Side-chain replacements in a nanobody designed against RsfS

The starting design was a 116-residue nanobody modelled against the strands and neighboring helices of ribosomal silencing factor RsfS from Chloroflexota. All structures and binding outcomes were computed rather than measured.

Target sequence: MNTRWRHSLDALELARHIVDVVEDNKAQDIVLLDLRPDTVIADFFVICNGSSDRQLRALTDYIREGLKEDYKVRPFAVEGKPESGWVLLDYGDVVVHIFTAEQREFYGLESLWGEVANVLLSIQ

Starting nanobody sequence: QLQLVESGGGLVQAGGSMRLSCAASGSISMSLMGWHRQAPGKQRELVAAIVYVVTYYDDSVKGRFTISRDNTKNTVYLQMNSLKVEDTAVYYCARKQSFDSSKEYWGQGTQVTVSS

Co-folded model of the target and the binder:
């Protein structure tokens, strides 16, 4: 049973737009992972770094406001706190992970799905 | 300090089902939680993981095992269906803590034995 409302937009289009938003706002090491070959809940991960608590918060706000303005969509959930070094935004088919560099390396989400996911974009 | 306690293991016949539980002494809401297993004479291997609602499964268990979590009970589950003799192992729960960049926590393990 699906407990989350899915967006009517194309998930790849949404994911690419999120990549544009975070790139325009100075996120680092942006990766778009295509998970679709696997039986996972989400189709795409967008993973990027911010340099500080303040930038993690700013990136979160830029994504939420931009998608609201451009696509009239809101996230199903926003989890984590900038102070912890990890914020997650759940857009259904697209899940966004904003990390500090240290927390990104610690959790290693890319390595976990590395055998089954395709990297569609990688922006330093 | 977070502690993890696995339960639900035991003896089951091939083709059967079993549910493992991993109770945490603290919140798991922003944790990467995983189940690992170690068969006799083999290295410990990751079986399944969950972060938020996103799940990972080793190819050997896809379609048969389901990881889930209940944040209100601070518990992670592993539902194992269509069990095979090769699933026999000690199963361990693991957690990476979101506020401690270097810490990984392990339970003591629970034995699962699948007989033919």
């Amino acid at each position: 049973m699906n407990t989350r409302w899915r967006h009517s937009l194309d998930a790849l289009e949404l994911a690419r737009h999120i990549v544009d938003v975070v790139e325009d706002n100075k996120a680092q090491d942006i990766v778009l992972l295509d998970l679709r070959p696997d039986t996972v809940i989400a189709d795409f991960f967008v993973i990027c770094n911010g340099s500080s608590d303040r930038q993690l918060r700013a990136l979160t706000d830029y994504i939420r406001e931009g998608l609201k303005e451009d696509y009239k969509v809101r996230p199903f959930a926003v989890e984590g706190k900038p102070e912890s070094g990890w914020v997650l935004l759940d857009y259904g088919d697209v899940v966004v992970h904003i990390f500090t560099a240290e927390q990104r390396e610690f959790y290693g989400l890319e390595s976990l799905w590395g055998e089954v996911a395709n990297v569609l974009l990688s922006i330093q | 300090q977070l502690q993890l306690v696995e339960s639900g293991g035991g003896l089951v016949q091939a083709g059967g089902s079993m549910r493992l539980s991993c109770a945490a002494s603290g919140s798991i809401s922003m944790s990467l939680m995983g189940w690992h297993r170690q068969a006799p004479g083999k290295q410990r291997e990751l079986v399944a993981a969950i972060v938020y609602v996103v799940t990972y499964y080793d190819d050997s268990v896809k379609g048969r095992f389901t990881i889930s979590r209940d944040n209100t009970k601070n518990t992670v589950y592993l539902q194992m269906n269509s069990l095979k003799v090769e699933d026999t192992a000690v199963y361990y729960c693991a957690r990476k803590q979101s506020f401690d960049s270097s810490k990984e926590y392990w339970g003591q393990g629970t034995q699962v034995t699948v007989s033919s």

Numbering ran sequentially along each chain, without an antibody scheme. In the binder's CDR2, V51, V53, V54 and Y56 covered a hydrophobic surface formed by target I41, F45, W86, L109, L112 and W113, while binder Y52 hydrogen-bonded to target D90. In CDR1, M30 rested on target E79, G80 and W86, and binder L32 met target Y107. CDR3 reached target F106 and Y107, and framework K62 formed a salt bridge with target D38.

The first candidate carried F99G, removing a CDR3 ring that had no consistent contact with the target. It ranked worse than the start and could not be placed reliably. The contacts did not explain this, although glycine may have loosened the loop.

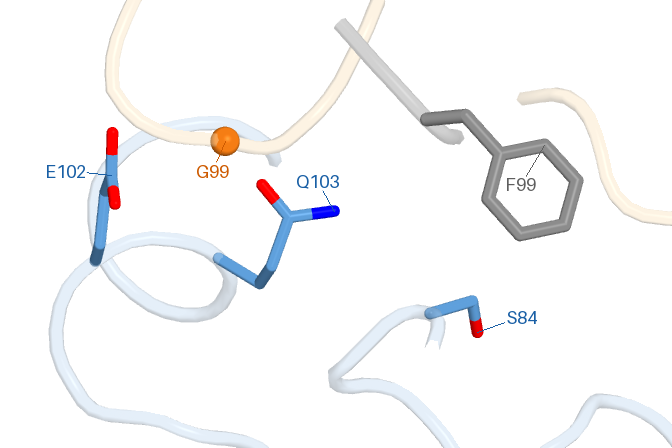
F99G, overlaid on the earlier pose near target S84, E102 and Q103, with the old side chain gray, the new one orange and target residues blue. Throughout, dashed lines are the polar contacts of just the one model drawn; the discussion ignores those that don't recur across predictions.

S98I replaced a CDR3 serine whose backbone hydrogen-bonded to target Y107. Predicted binding was weaker, and the binding geometry was uncertain. A bulkier, branched side chain may have interfered with the close approach of that backbone.

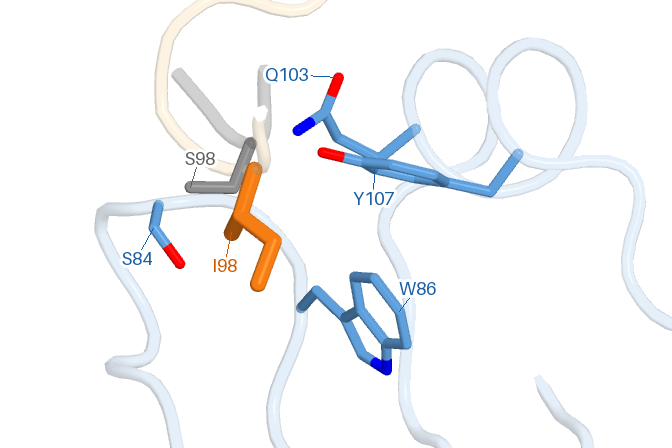
S98I with target S84, W86, Q103 and Y107.

The next candidate combined L32D, T55Q and S98G. Binder L32 and S98 had contacted target Y107, while binder T55 grazed target W113. It ranked far worse and yielded no dependable pose. Placing a charge beside an aromatic surface was a plausible cause, but the three effects could not be separated.

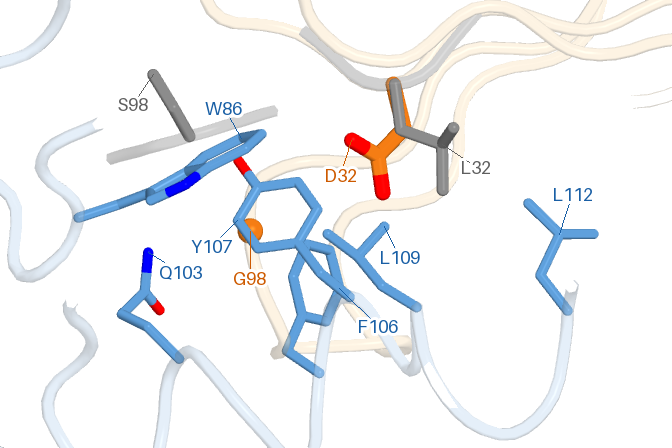
L32D and S98G, overlaid on the earlier pose near target Q103, F106, Y107 and L112.

T55P changed only the CDR2 threonine at the edge of target W113. Predicted binding was much stronger, and this candidate became the running best. The proline made only glancing contact with target V40, I41 and W113, while binder M30 gained contact with target L88. With so little added packing, the benefit probably came from proline restricting the CDR2 backbone to a suitable shape.

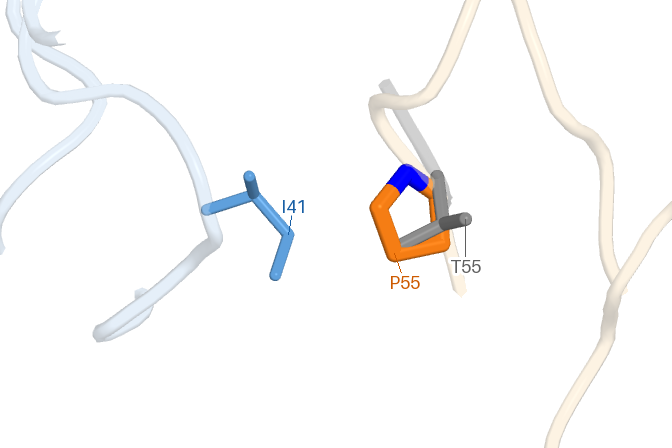
T55P beside target I41.

With P55 in place, Q97Y replaced a CDR3 glutamine that lightly touched target F106 and Y107. The candidate ranked far worse. Its placement was unreliable, so crowding by the rigid tyrosine ring remained only a possible explanation.

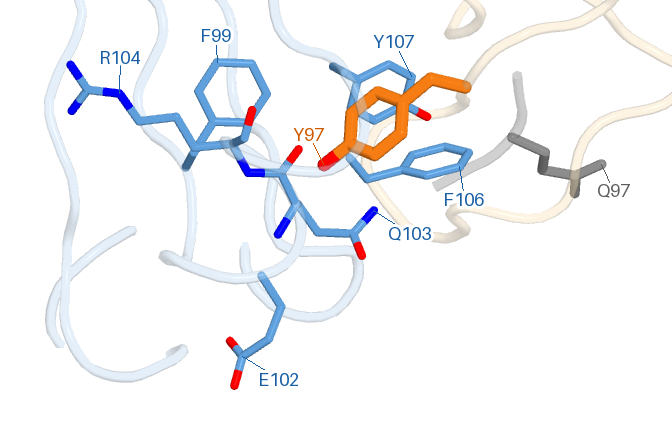
Q97Y, overlaid on the earlier pose near target Q103, F106 and Y107.

L32Y put an aromatic ring in place of the CDR1 leucine that lay against target Y107. Predicted binding became much weaker, with no well-defined arrangement of the complex. The space beside the target helix may have been too small for tyrosine.

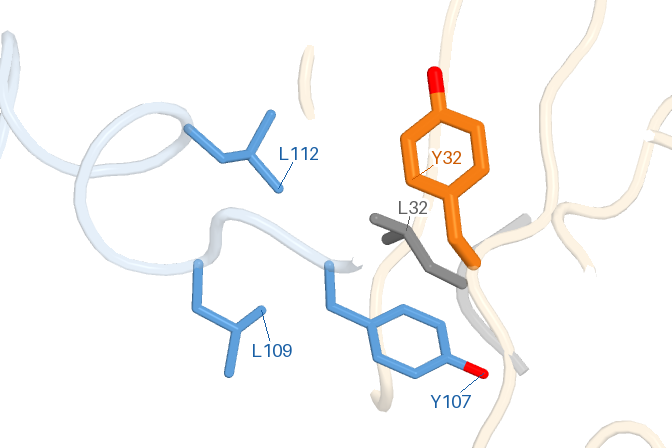
L32Y with target Y107, L109 and L112.

V53R exchanged a CDR2 valine resting on target I41 for a long, positively charged side chain. It ranked better and joined P55 in the running best. The arginine formed a salt bridge with target D90 and hydrogen bonds to the backbone of target I41 and G92. Its guanidinium group can engage several acceptors at once, which probably outweighed the lost hydrophobic contact.

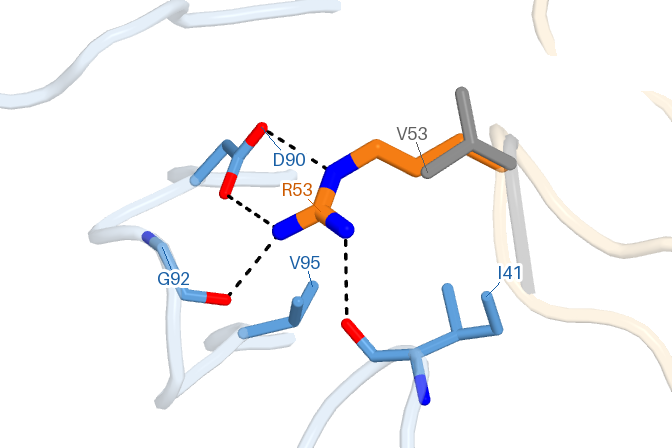
V53R with target I41, D90, G92 and V95.

S102M lengthened a CDR3 side chain that contacted target F106. The ranking was about the same, and the replacement was not kept. Methionine reached target E102 as well as F106, but this extra packing apparently added little by itself.

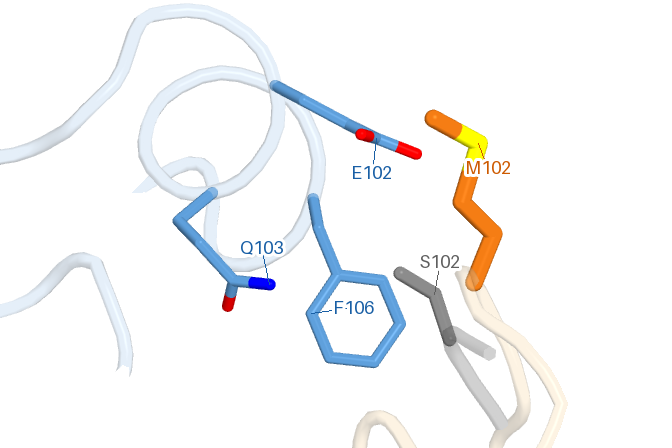
S102M with target E102, Q103 and F106.

A49L, V51L and R53K were tested together in CDR2. Binder A49 had touched target L112, binder V51 had nestled among target F45, W86, L109 and W113, and binder R53 had supplied the polar network around target D90. The candidate ranked far worse and lacked a trustworthy pose. The leucines may have overfilled a close-fitting surface, or lysine may have failed to reproduce arginine's hydrogen bonds.

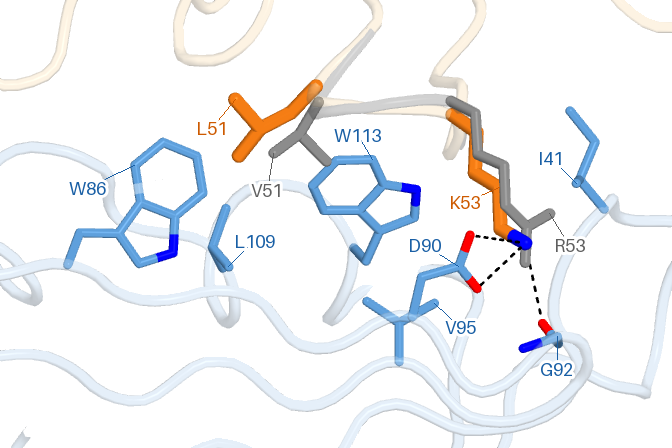
V51L and R53K with target I41, W86, D90, G92 and W113.

P55S replaced the binder proline, which in the running best lay against target I41. Predicted binding was much weaker. Serine only brushed target V40 and W113, and contacts were lost between binder A49 and target L112 and between binder V51 and target F45. These losses supported the idea that proline positioned the surrounding CDR2 residues.

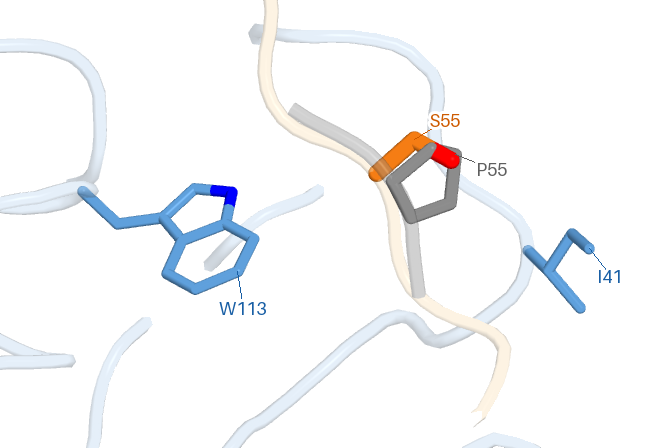
P55S with target I41 and W113.

Another candidate combined M30H, K96I and S98Q. Binder M30 had covered target E79, G80 and W86. Binder K96 had lain along target F106 and Y107 and hydrogen-bonded to the F106 backbone, while binder S98 touched F106 and bonded to target Q103 and Y107. The combination ranked far worse, and its pose was uncertain. Isoleucine could not supply lysine's side-chain hydrogen bond, although any of the replacements might have been responsible.

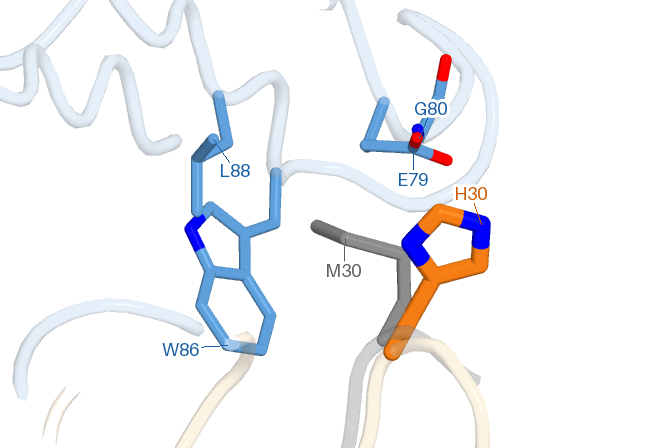
M30H, overlaid on the earlier pose near target E79, G80, W86 and L88.

V54L enlarged the CDR2 valine seated against target F45 and W113. Predicted binding weakened. Leucine kept those contacts and added target I41 and V95, but binder V51 lost target F45 and L109, and the salt bridge from binder K62 to target D38 disappeared. The larger side chain seemed to gain its contacts by shifting other parts of the interface.

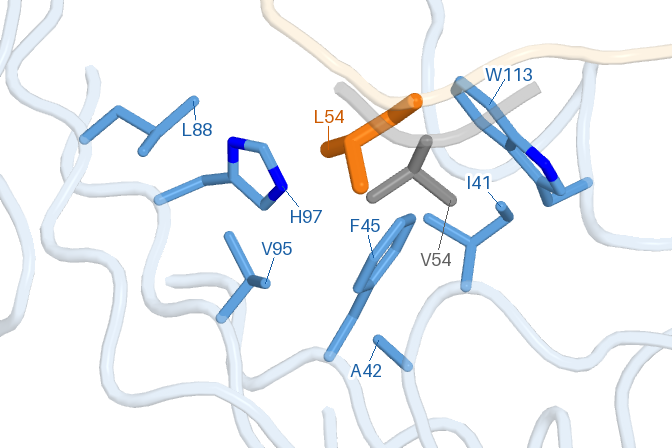
V54L with target I41, F45, V95 and W113.

S102V placed a small hydrophobic residue where the binder serine met target F106. Predicted binding was essentially unchanged, and the running best stood. Valine made no persistent target contact, suggesting that the serine's contact had contributed little.

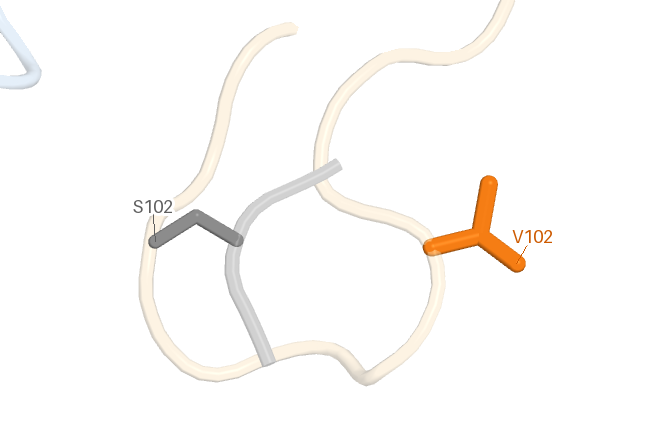
S102V, with the earlier binder overlaid on the new pose.

M30Y replaced the CDR1 methionine lying over target E79, G80 and W86. This candidate ranked far worse and could not be positioned with confidence. A flexible methionine may have followed the surface around the target glycine more readily than a rigid ring could.

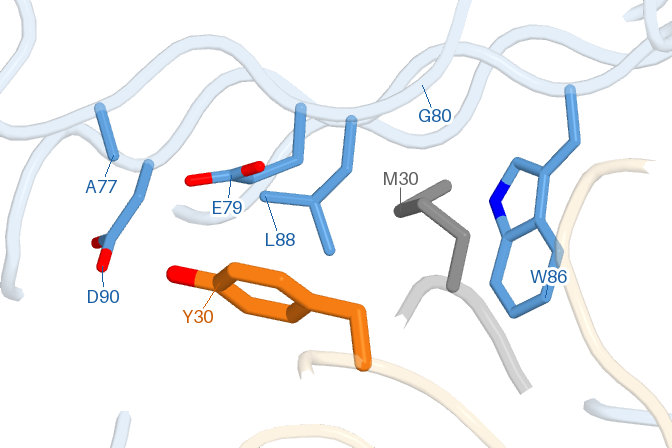
M30Y with target E79, G80, W86 and L88.

S98G, F99V and S102M were then combined in CDR3. Binder S98 had contacted target Q103, F106 and Y107, binder F99 had no stable partner, and binder S102 had touched target F106. Predicted binding was stronger, and all three replacements entered the running best. The glycine backbone hydrogen-bonded to target Q103 and Y107, the valine grazed target S84, and the methionine spread over target E102, Q103 and F106. Since S102M alone had been neutral, the gain probably involved one or both of its companions, perhaps by letting the loop settle against the helix.

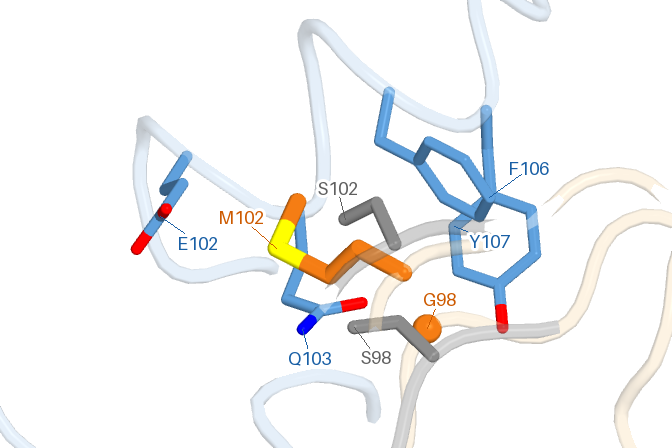
S98G and S102M with target E102, Q103, F106 and Y107.

M102Y exchanged that new binder methionine, in contact with target E102, Q103 and F106, for tyrosine. It ranked worse. The tyrosine hydrogen-bonded to target E102 and still touched F106, but lost contact with Q103. The added bond apparently did not compensate for a less adaptable fit.

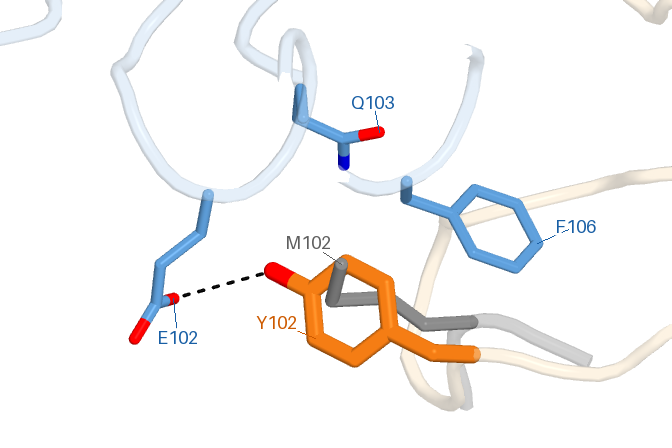
M102Y with target E102, Q103 and F106.

L32M, P55M and K103F altered all three binder loops. The leucine had lightly touched target Y107 and L112, the proline had rested on target I41, and the lysine had skimmed target F106. Predicted binding was much weaker. Binder M32 met target L112, binder M55 and R53 lay against target I41, and binder F103 found no consistent partner. Binder A49 and V51 lost target L112 and F45, respectively, and binder G98 lost its bond to target Q103. The CDR2 losses matched those of P55S, making removal of the proline a likely contributor.

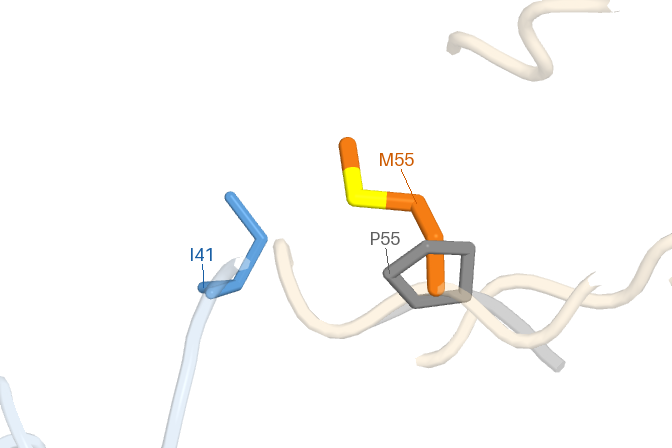
P55M beside target I41.

Y52F, V54W and G98F were introduced together. Binder Y52 had contacted target E79 and L88 and hydrogen-bonded to D90, binder V54 had sat on target F45 and W113, and the binder G98 backbone had bonded to target Q103 and Y107. The candidate ranked far worse. Binder F52 retained only target E79, whereas binder W54 additionally reached target I41, L88, V95 and H97. Binder F98 lay against target S84, Q103 and Y107 but lost the bond to Q103. Elsewhere, binder L32 gained packing against target Y107, while binder A49, V51 and Y56 lost target L112, F45 and V116, respectively. Both the missing hydroxyl and the added bulk may have contributed.

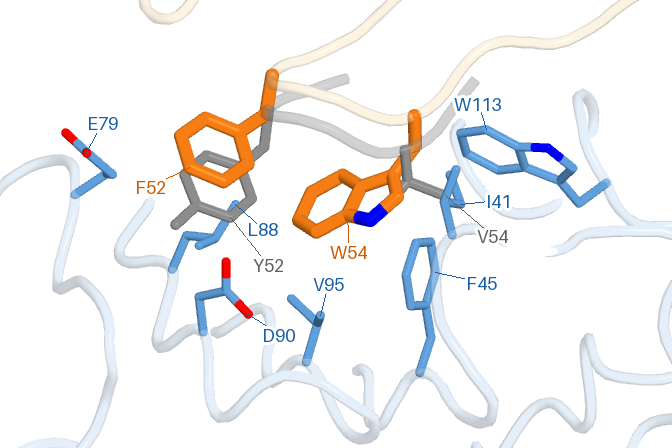
V54W and Y52F with target F45, E79, L88, D90 and W113.

The best design overall carried V53R, T55P, S98G, F99V and S102M. It ranked far better than the start, and its interface was predicted with confidence.

Final nanobody sequence: QLQLVESGGGLVQAGGSMRLSCAASGSISMSLMGWHRQAPGKQRELVAAIVYRVPYYDDSVKGRFTISRDNTKNTVYLQMNSLKVEDTAVYYCARKQGVDSMKEYWGQGTQVTVSS

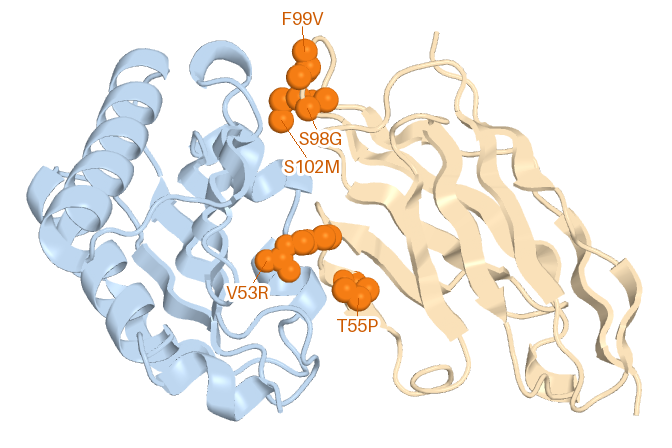
The final complex, with the target pale blue, the binder pale orange and side chains that differ from the start as orange spheres.

The predictions favored a binder whose CDR2 fitted closely over the hydrophobic surface around target F45, W86, L112 and W113, using compact side chains at binder positions 49, 51 and 54, tyrosine at 56 and a backbone-restraining proline at 55. Beside that surface, target D90 was best served by the hydroxyl of binder Y52 and the charge of binder R53. Flexible M30 and aliphatic L32 in CDR1 supported the interface, as did framework K62 opposite target D38. Along the target helix bearing Q103, F106 and Y107, the preferred CDR3 offered hydrogen bonds from K96 and the G98 backbone, accompanied by V99 and by methionine at the more tolerant position 102.

The predictions disfavored tyrosine at binder positions 30, 32, 97 and 102, added bulk at 54 or 98, glycine at 99 and removal of the proline at 55. Extra contacts at one position tended not to improve predicted binding when they cost packing elsewhere in CDR2.